Interviewer: The target is an Spx/MgsR family transcriptional regulator: MIKVYGITTCGSVKKALSFFKAKVIPYSFVDLKTTQISEETLEEWLSKQPLLRLFNTKGTKFKTLNLSKELSDEAKKEWLLKEQLLFKRPIVECEDGALLVGFDEELYLRTFSS

The starting design is a 94-residue minibinder: SRHFERAIYRLMRIFIEEGRRGDPERAAREILAELERSGLDRYARIFEEAIEESPGEPPADVIVDQIGDMAAEVNPDEEMMALLEAMMAVADAQ

Structure prediction before any mutation:
């Protein structure tokens, strides 16, 4: 089962969900506002994608928290577990074990249209 | 935080109205003005920075993302979610 992690107010998340619905591709949605990601899950994601891709410095939460782009990797991981709105969205766990970050229609077409 | 929530509704309506007229630059100006009028100057600055930091992205998409981030700070009701969908439809038509 494909898992999509995000928040329902995010445009990129809505685009991803609309893609799966239009293609009739089954998925489950995990709401980052209400579901706490374990440290183990984060480490599994980091084995597949660099921290720089997972940590959103352009969003409102990063800026309202007045965080530095110079944070250490350890501090960034601690922040992600404490304030999950800092995750880049969506995060998509594919059935084959791949992890996609953000919405990219061409990548989704290549990944899910076989 | 009722004041913040009401501001979000007003921003959404501004974006929808100006976007239906095909004028995303005016939408951005009116949104910034509304944030300042609502006493949300910090969010006005964040909004400006998001546009400046995203030169390769359509402005309508940046606006939708920023308002969506603000909506994430509250518990959006059905009306707010419907407005978000309307905003996304307007942005997709740009």
């Amino acid at each position: 089962m494909i898992k999509v992690y995000g928040i329902t107010t995010c445009g990129s998340v809505k685009k991803a969900l609309s893609f799966f619905k239009a293609k009739v591709i089954p998925y489950s949605f995990v709401d980052l506002k209400t579901t706490q990601i374990s440290e183990e899950t984060l480490e599994e994601w980091l084995s597949k994608q660099p921290l720089l891709r997972l940590f959103n410095t352009k969003g409102t939460k990063f800026k309202t928290l007045n965080l530095s782009k110079e944070l250490s990797d350890e501090a960034k991981k601690e922040w992600l577990l404490k304030e999950q709105l800092l995750f880049k969205r969506p995060i998509v766990e594919c059935e084959d074990g791949a992890l996609l970050v953000g919405f990219d229609e061409e990548l989704y077409l290549r990944t899910f249209s076989s | 935080s009722r004041h913040f929530e009401r501001a979000i509704y007003r921003l959404m309506r501004i974006f929808i109205e100006e976007g239906r007229r095909g004028d995303p630059e005016r939408a951005a100006r009116e949104i910034l003005a509304e944030l300042e009028r609502s006493g949300l100057d910090r969010y006005a600055r964040i909004f400006e920075e998001a546009i400046e930091e995203s030169p390769g992205e359509p402005p309508a998409d940046v606006i939708v993302d920023q308002i969506g981030d603000m909506a994430a700070e509250v518990n959006p009701d059905e009306e707010m979610m419907a407005l978000l969908e309307a905003m996304m439809a307007v942005a997709d038509a740009q």

Where do they meet?

Designer: Binder helix 3 lies against the target's Thr60, Lys63 and Thr64. Helix 4 reaches target Thr9, Thr60, Arg89 and several lysines, and helix 5 meets the target between Thr8 and Lys14. All structures and outcomes here are computed predictions, not measurements.

Interviewer: What does mutating binder Asp69 to Asn do?

Designer: It is predicted to weaken binding greatly. Asp69 forms a salt bridge with target Arg89 and hydrogen bonds with target Thr60. With the neutral amide, no reliable pose emerges, suggesting that the charge matters.

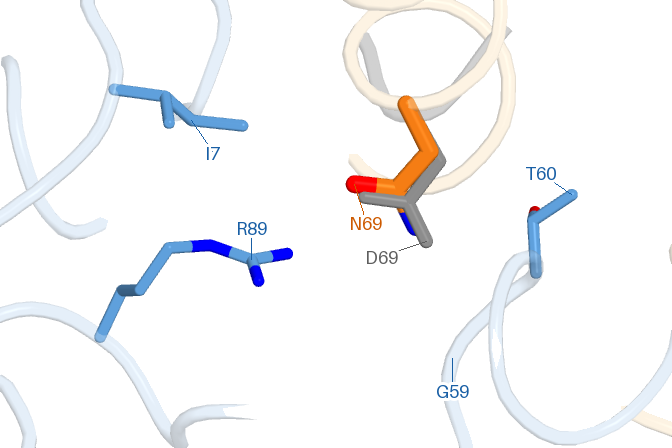
Asp69 to Asn, overlaid on the earlier pose, with the old side chain gray, the new one orange, and target residues including Thr60 and Arg89 blue. The close-ups each come from a single predicted structure, whose polar contacts are dashed; the text goes by what most predictions agree on, which may be fewer bonds.

Interviewer: And Gly68 to Glu?

Designer: That is predicted to be neutral. A backbone hydrogen bond to target Thr9 gives way to packing against target Cys10 and a hydrogen bond to the neighboring Gly11 backbone, apparently an even trade. The starting design remains the reference for comparison.

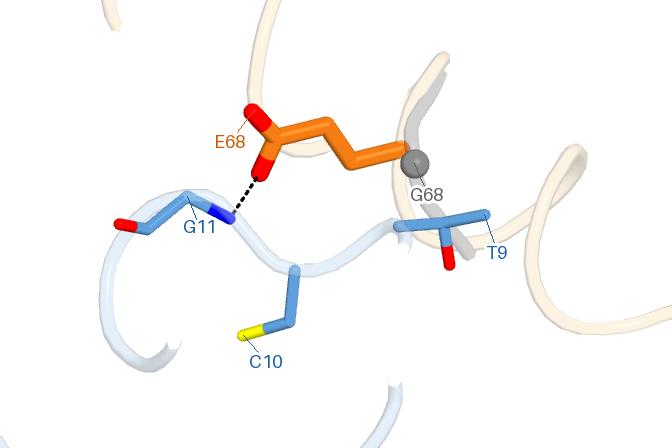
Gly68 to Glu beside target Thr9, Cys10 and Gly11.

Interviewer: What about Asn75 to Trp?

Designer: It is predicted to strengthen binding. In the loop after helix 4, Asn only grazes target Lys33, whereas Trp rests against target Thr34, probably burying more surface. Binder Glu53 also gains contacts with target Lys58 and Lys69. This variant becomes the reference.

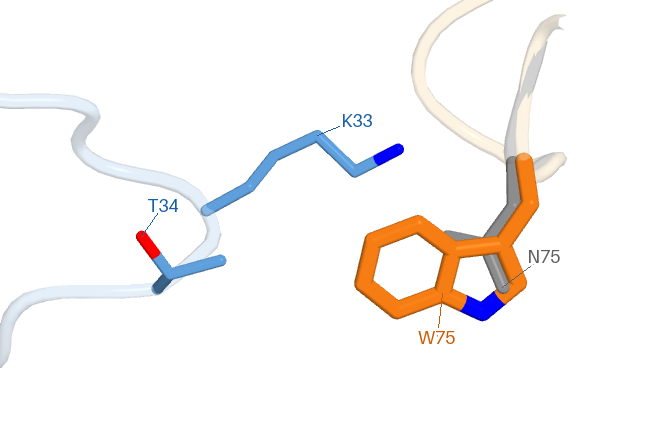
Asn75 to Trp with target Lys33 and Thr34.

Interviewer: Ala50 to Met together with Ala72 to Ile?

Designer: A predicted loss. Met50, on helix 3, reaches target Lys63. Ile72, on helix 4, meets target Ile7, Thr9 and Lys33, but gives up alanine's backbone hydrogen bond to Lys33 and its packing against target Leu85. The added bulk may fit poorly, though neither mutation is isolated.

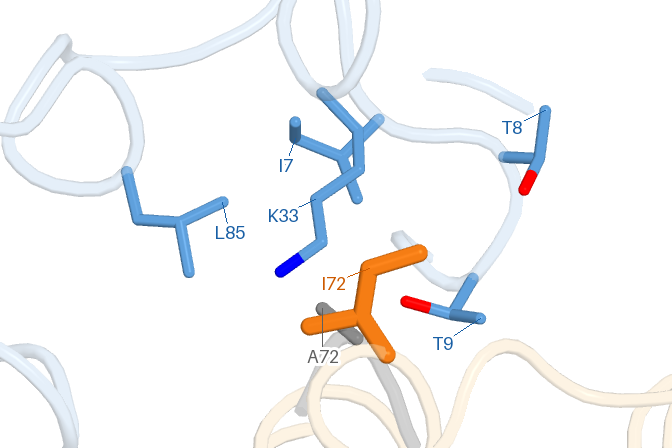
Ala72 to Ile among target Ile7, Thr9, Lys33 and Leu85.

Interviewer: How about Glu49 to Leu with Gly68 to Asn?

Designer: The pair is predicted to destabilize the complex severely, leaving no dependable pose. Leu cannot keep Glu49's salt bridge to target Lys63. Position 68 tolerates Glu in the starting design, so the lost bridge is the likelier cause, but Asn may contribute.

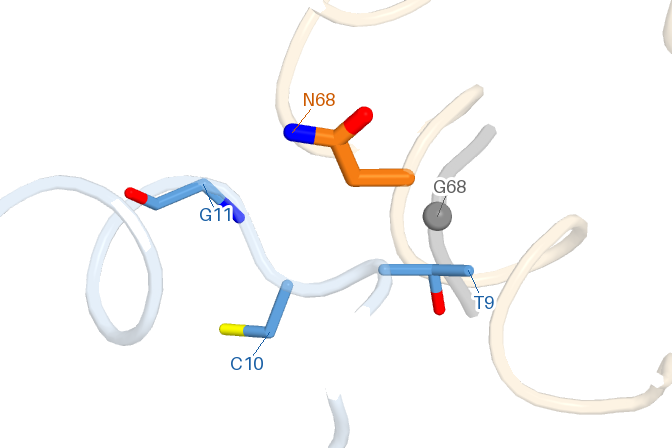
Gly68 to Asn near target Thr9, Cys10 and Gly11.

Interviewer: Tyr43 to Trp, plus Ala72 to Ile?

Designer: A large predicted loss. On helix 3, Trp keeps tyrosine's contacts with target Thr60 and Thr64. Ile72 again loses target Leu85, and both it and binder Val74 lose backbone hydrogen bonds to target Lys33. The end of helix 4 may be displaced by either mutation.

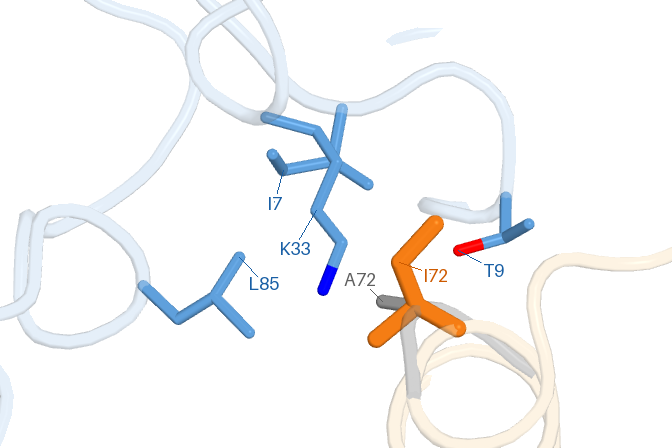
Ala72 to Ile with target Ile7, Thr9, Lys33 and Leu85.

Interviewer: What happens with Ile46 to Arg and Glu85 to Tyr?

Designer: They are predicted to impair binding sharply, and the binder's placement becomes uncertain. Ile46 sits against target Thr60 and Lys63, where Arg might be repelled, while Tyr removes helix 5's salt bridge to target Lys14. Either could be responsible.

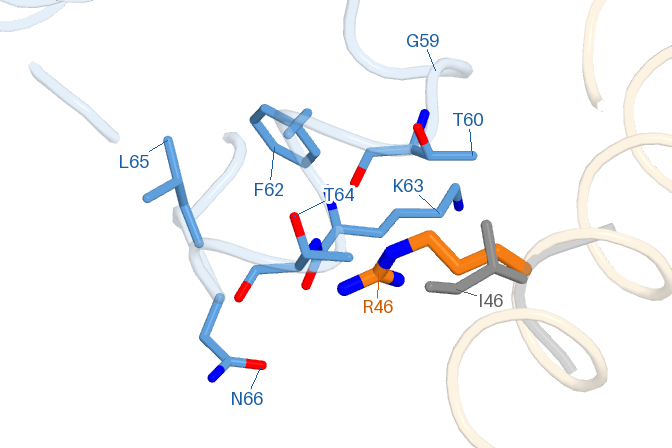
Ile46 to Arg, overlaid on the earlier pose, near target Thr60, Lys63 and Thr64.

Interviewer: And Tyr43 to Phe with Ala72 to Ile?

Designer: This variant is predicted to be strongly deleterious, with no trustworthy pose. Phe removes a hydroxyl from the ring lying against target Thr60 and Thr64. Ile72 recurs in these losses, which casts suspicion on it, but always alongside another mutation.

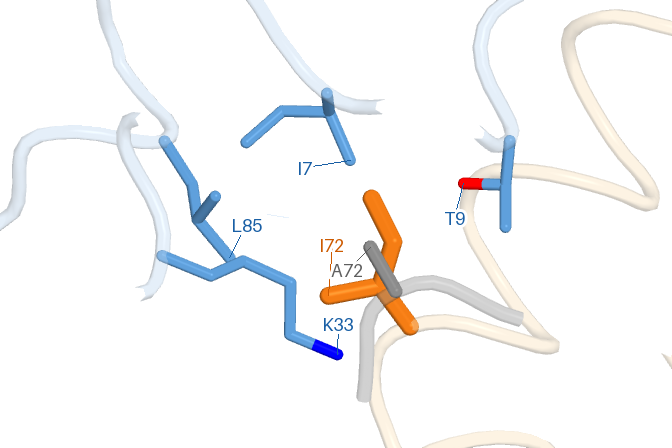
Ala72 to Ile beside target Ile7, Thr9, Lys33 and Leu85.

Interviewer: Ala72 to Arg on its own?

Designer: Binding is predicted to weaken greatly, and no clear arrangement emerges. Alanine fits close to target Lys33 and Leu85, so a long, positive side chain probably brings both crowding and repulsion.

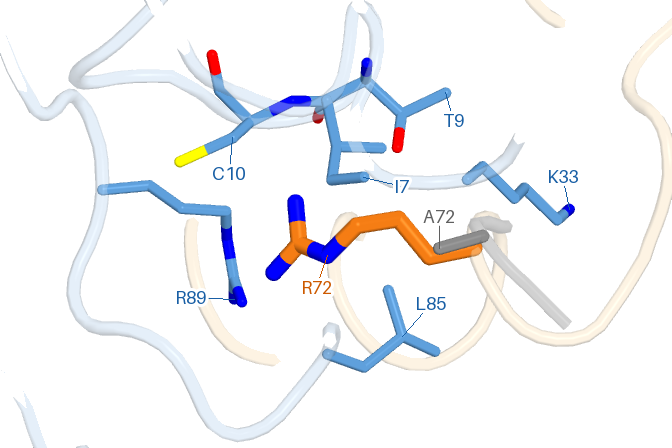
Ala72 to Arg among target Lys33, Leu85 and Arg89.

Interviewer: What about Arg42 to Glu?

Designer: The charge reversal is predicted to be neutral. Arg42, on helix 3, hydrogen bonds to target Asn66 and the backbone of target Lys63 and Thr64, while Glu hardly reaches the target. The contacts don't explain why this costs so little. The reference keeps Arg.

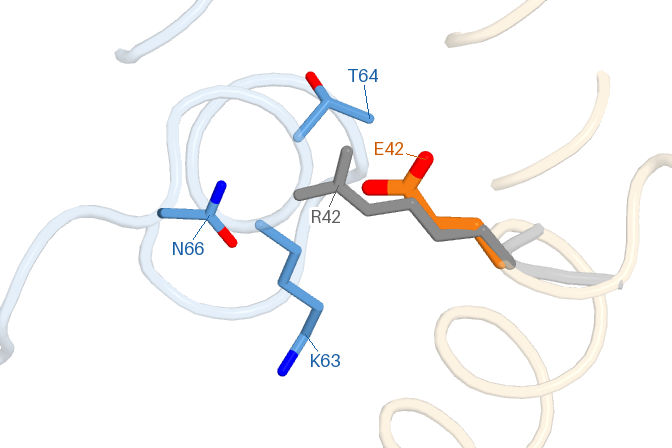
Arg42 to Glu with target Lys63, Thr64 and Asn66.

Interviewer: Ile46 to Pro and Glu53 to Tyr?

Designer: Together they are predicted to destabilize the complex severely, and the pose is unresolved. Proline may distort helix 3, and Tyr cannot replace Glu53's salt bridges to target Lys63 and Lys69.

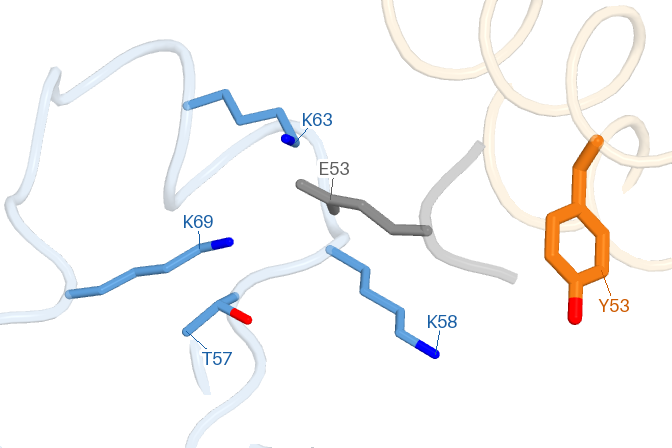
Glu53 to Tyr, overlaid on the earlier pose, near target Lys58, Lys63 and Lys69.

Interviewer: How do Glu73 to Leu and Pro76 to Arg fare?

Designer: They bring a large predicted loss. Leu73 forfeits the salt bridge to target Lys61. Pro76 skims target Thr9 and Lys33, whereas Arg finds no lasting partner, and binder Val74 loses its hydrogen bond to Lys33. Lost charge pairing and a looser loop are both plausible causes.

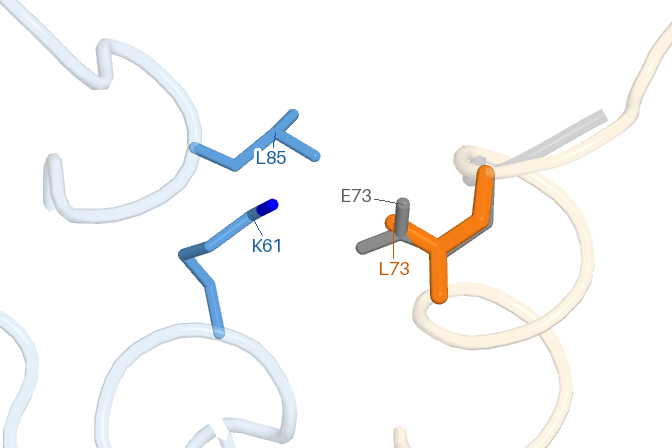
Glu73 to Leu beside target Lys61 and Leu85.

Interviewer: Pro59 to Leu with Gln66 to Ala?

Designer: These helix 4 mutations are predicted to improve binding. Position 59 has no persistent target contact before or after, and Ala66 gives up glutamine's packing against target Thr60. That threonine gains a hydrogen bond with binder Asp69 and packing with binder Glu73, but other contacts disappear. The benefit may be indirect, perhaps a steadier helix. Both mutations join Trp75 in the reference.

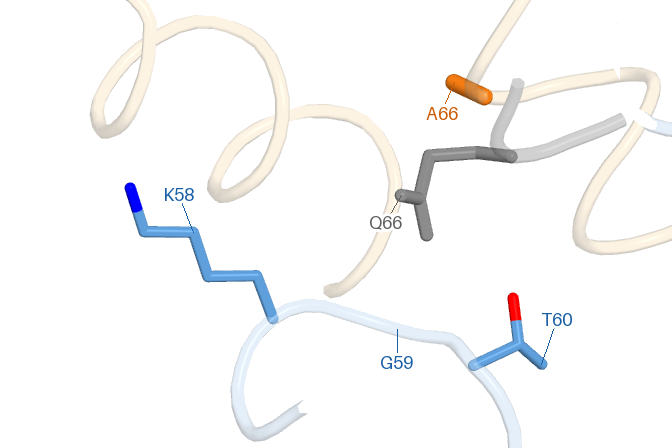
Gln66 to Ala near target Lys58, Gly59 and Thr60.

Interviewer: Asp69 to Pro with Glu73 to Lys?

Designer: That is predicted to be highly deleterious, with no credible pose. It removes the acids that pair with target Arg89 and Lys61, and proline may also disrupt helix 4.

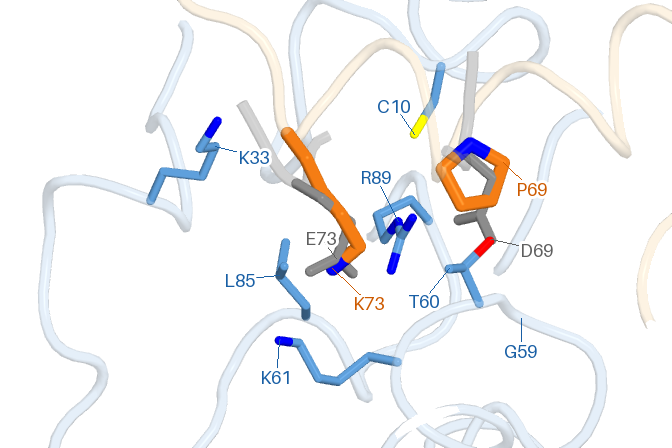
Asp69 to Pro and Glu73 to Lys, overlaid on the earlier pose, with target Thr60, Lys61 and Arg89.

Interviewer: And Asp69 to Asn in the current reference?

Designer: It is predicted to impair binding, though less drastically than in the starting design. Asn hydrogen bonds to target Arg89 but loses the salt bridge and the hydrogen bonds to target Thr60. Again, an amide seems a poor substitute for the acid.

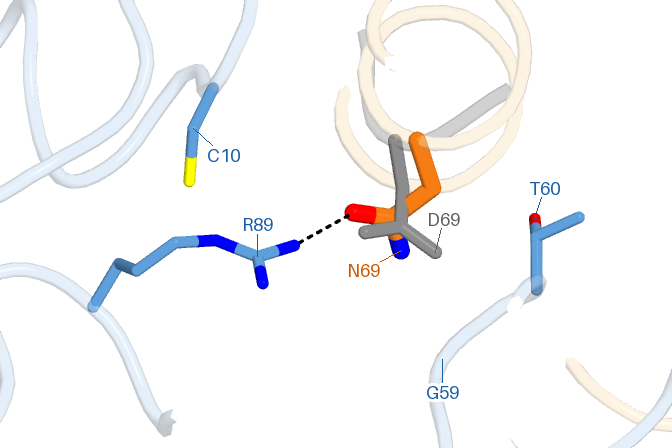
Asp69 to Asn beside target Thr60 and Arg89.

Interviewer: What does Ala50 to Gln do?

Designer: It is predicted to stabilize the complex. Alanine makes no consistent contact, whereas Gln hydrogen bonds to the target's Lys58 backbone and Thr60, and lies against its Lys63. Its length and polar tip appear to suit this spot, and it enters the reference.

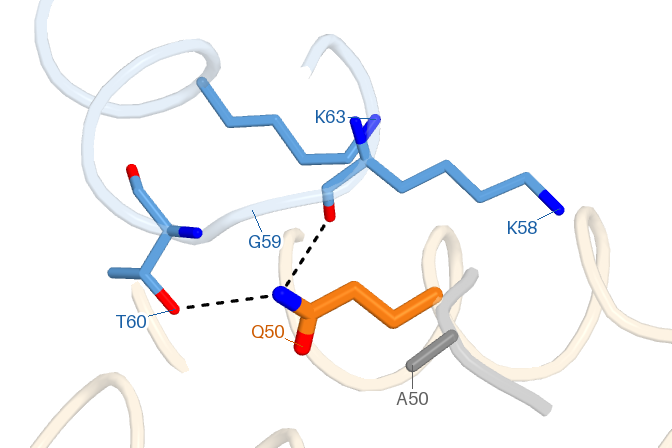
Ala50 to Gln with target Lys58, Thr60 and Lys63.

Interviewer: Which design comes out best overall?

Designer: The one combining Ala50 to Gln, Pro59 to Leu, Gln66 to Ala and Asn75 to Trp. It shows a large predicted gain over the start, with a confidently modelled interface: SRHFERAIYRLMRIFIEEGRRGDPERAAREILAELERSGLDRYARIFEEQIEESPGEPLADVIVDAIGDMAAEVWPDEEMMALLEAMMAVADAQ

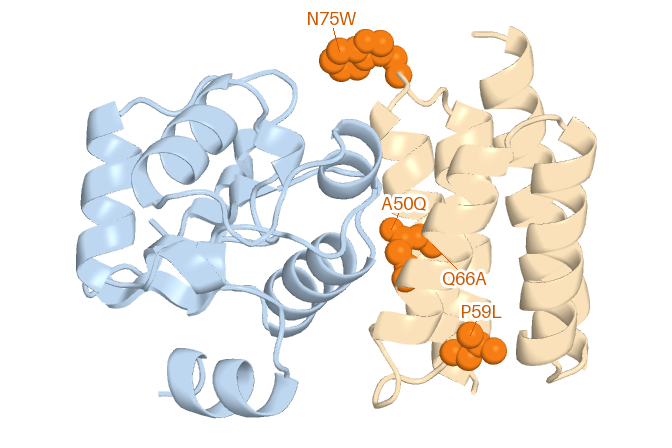
The final complex, with the target pale blue, the binder pale orange, and side chains that differ from the start as orange spheres.

Interviewer: So what does this target want from a binder?

Designer: The predictions favor acids facing its basic residues. The clearest case is binder Asp69 against target Arg89. Binder Glu49 and Glu53 pair with target Lys63, Glu73 with target Lys61, and Glu85 with target Lys14, though the evidence for their importance comes only from double mutations.

Around those charges, they favor a binder with a large aromatic at 75, a polar side chain with reach at 50, and Leu59 with Ala66, while retaining the packing of Tyr43 and Ile46 and a small residue at 72. Positions 42 and 68 each tolerate Glu. They argue against neutralizing the interface acids or enlarging residue 72, and probably against adding positive charge at the interface or proline within the contacting helices.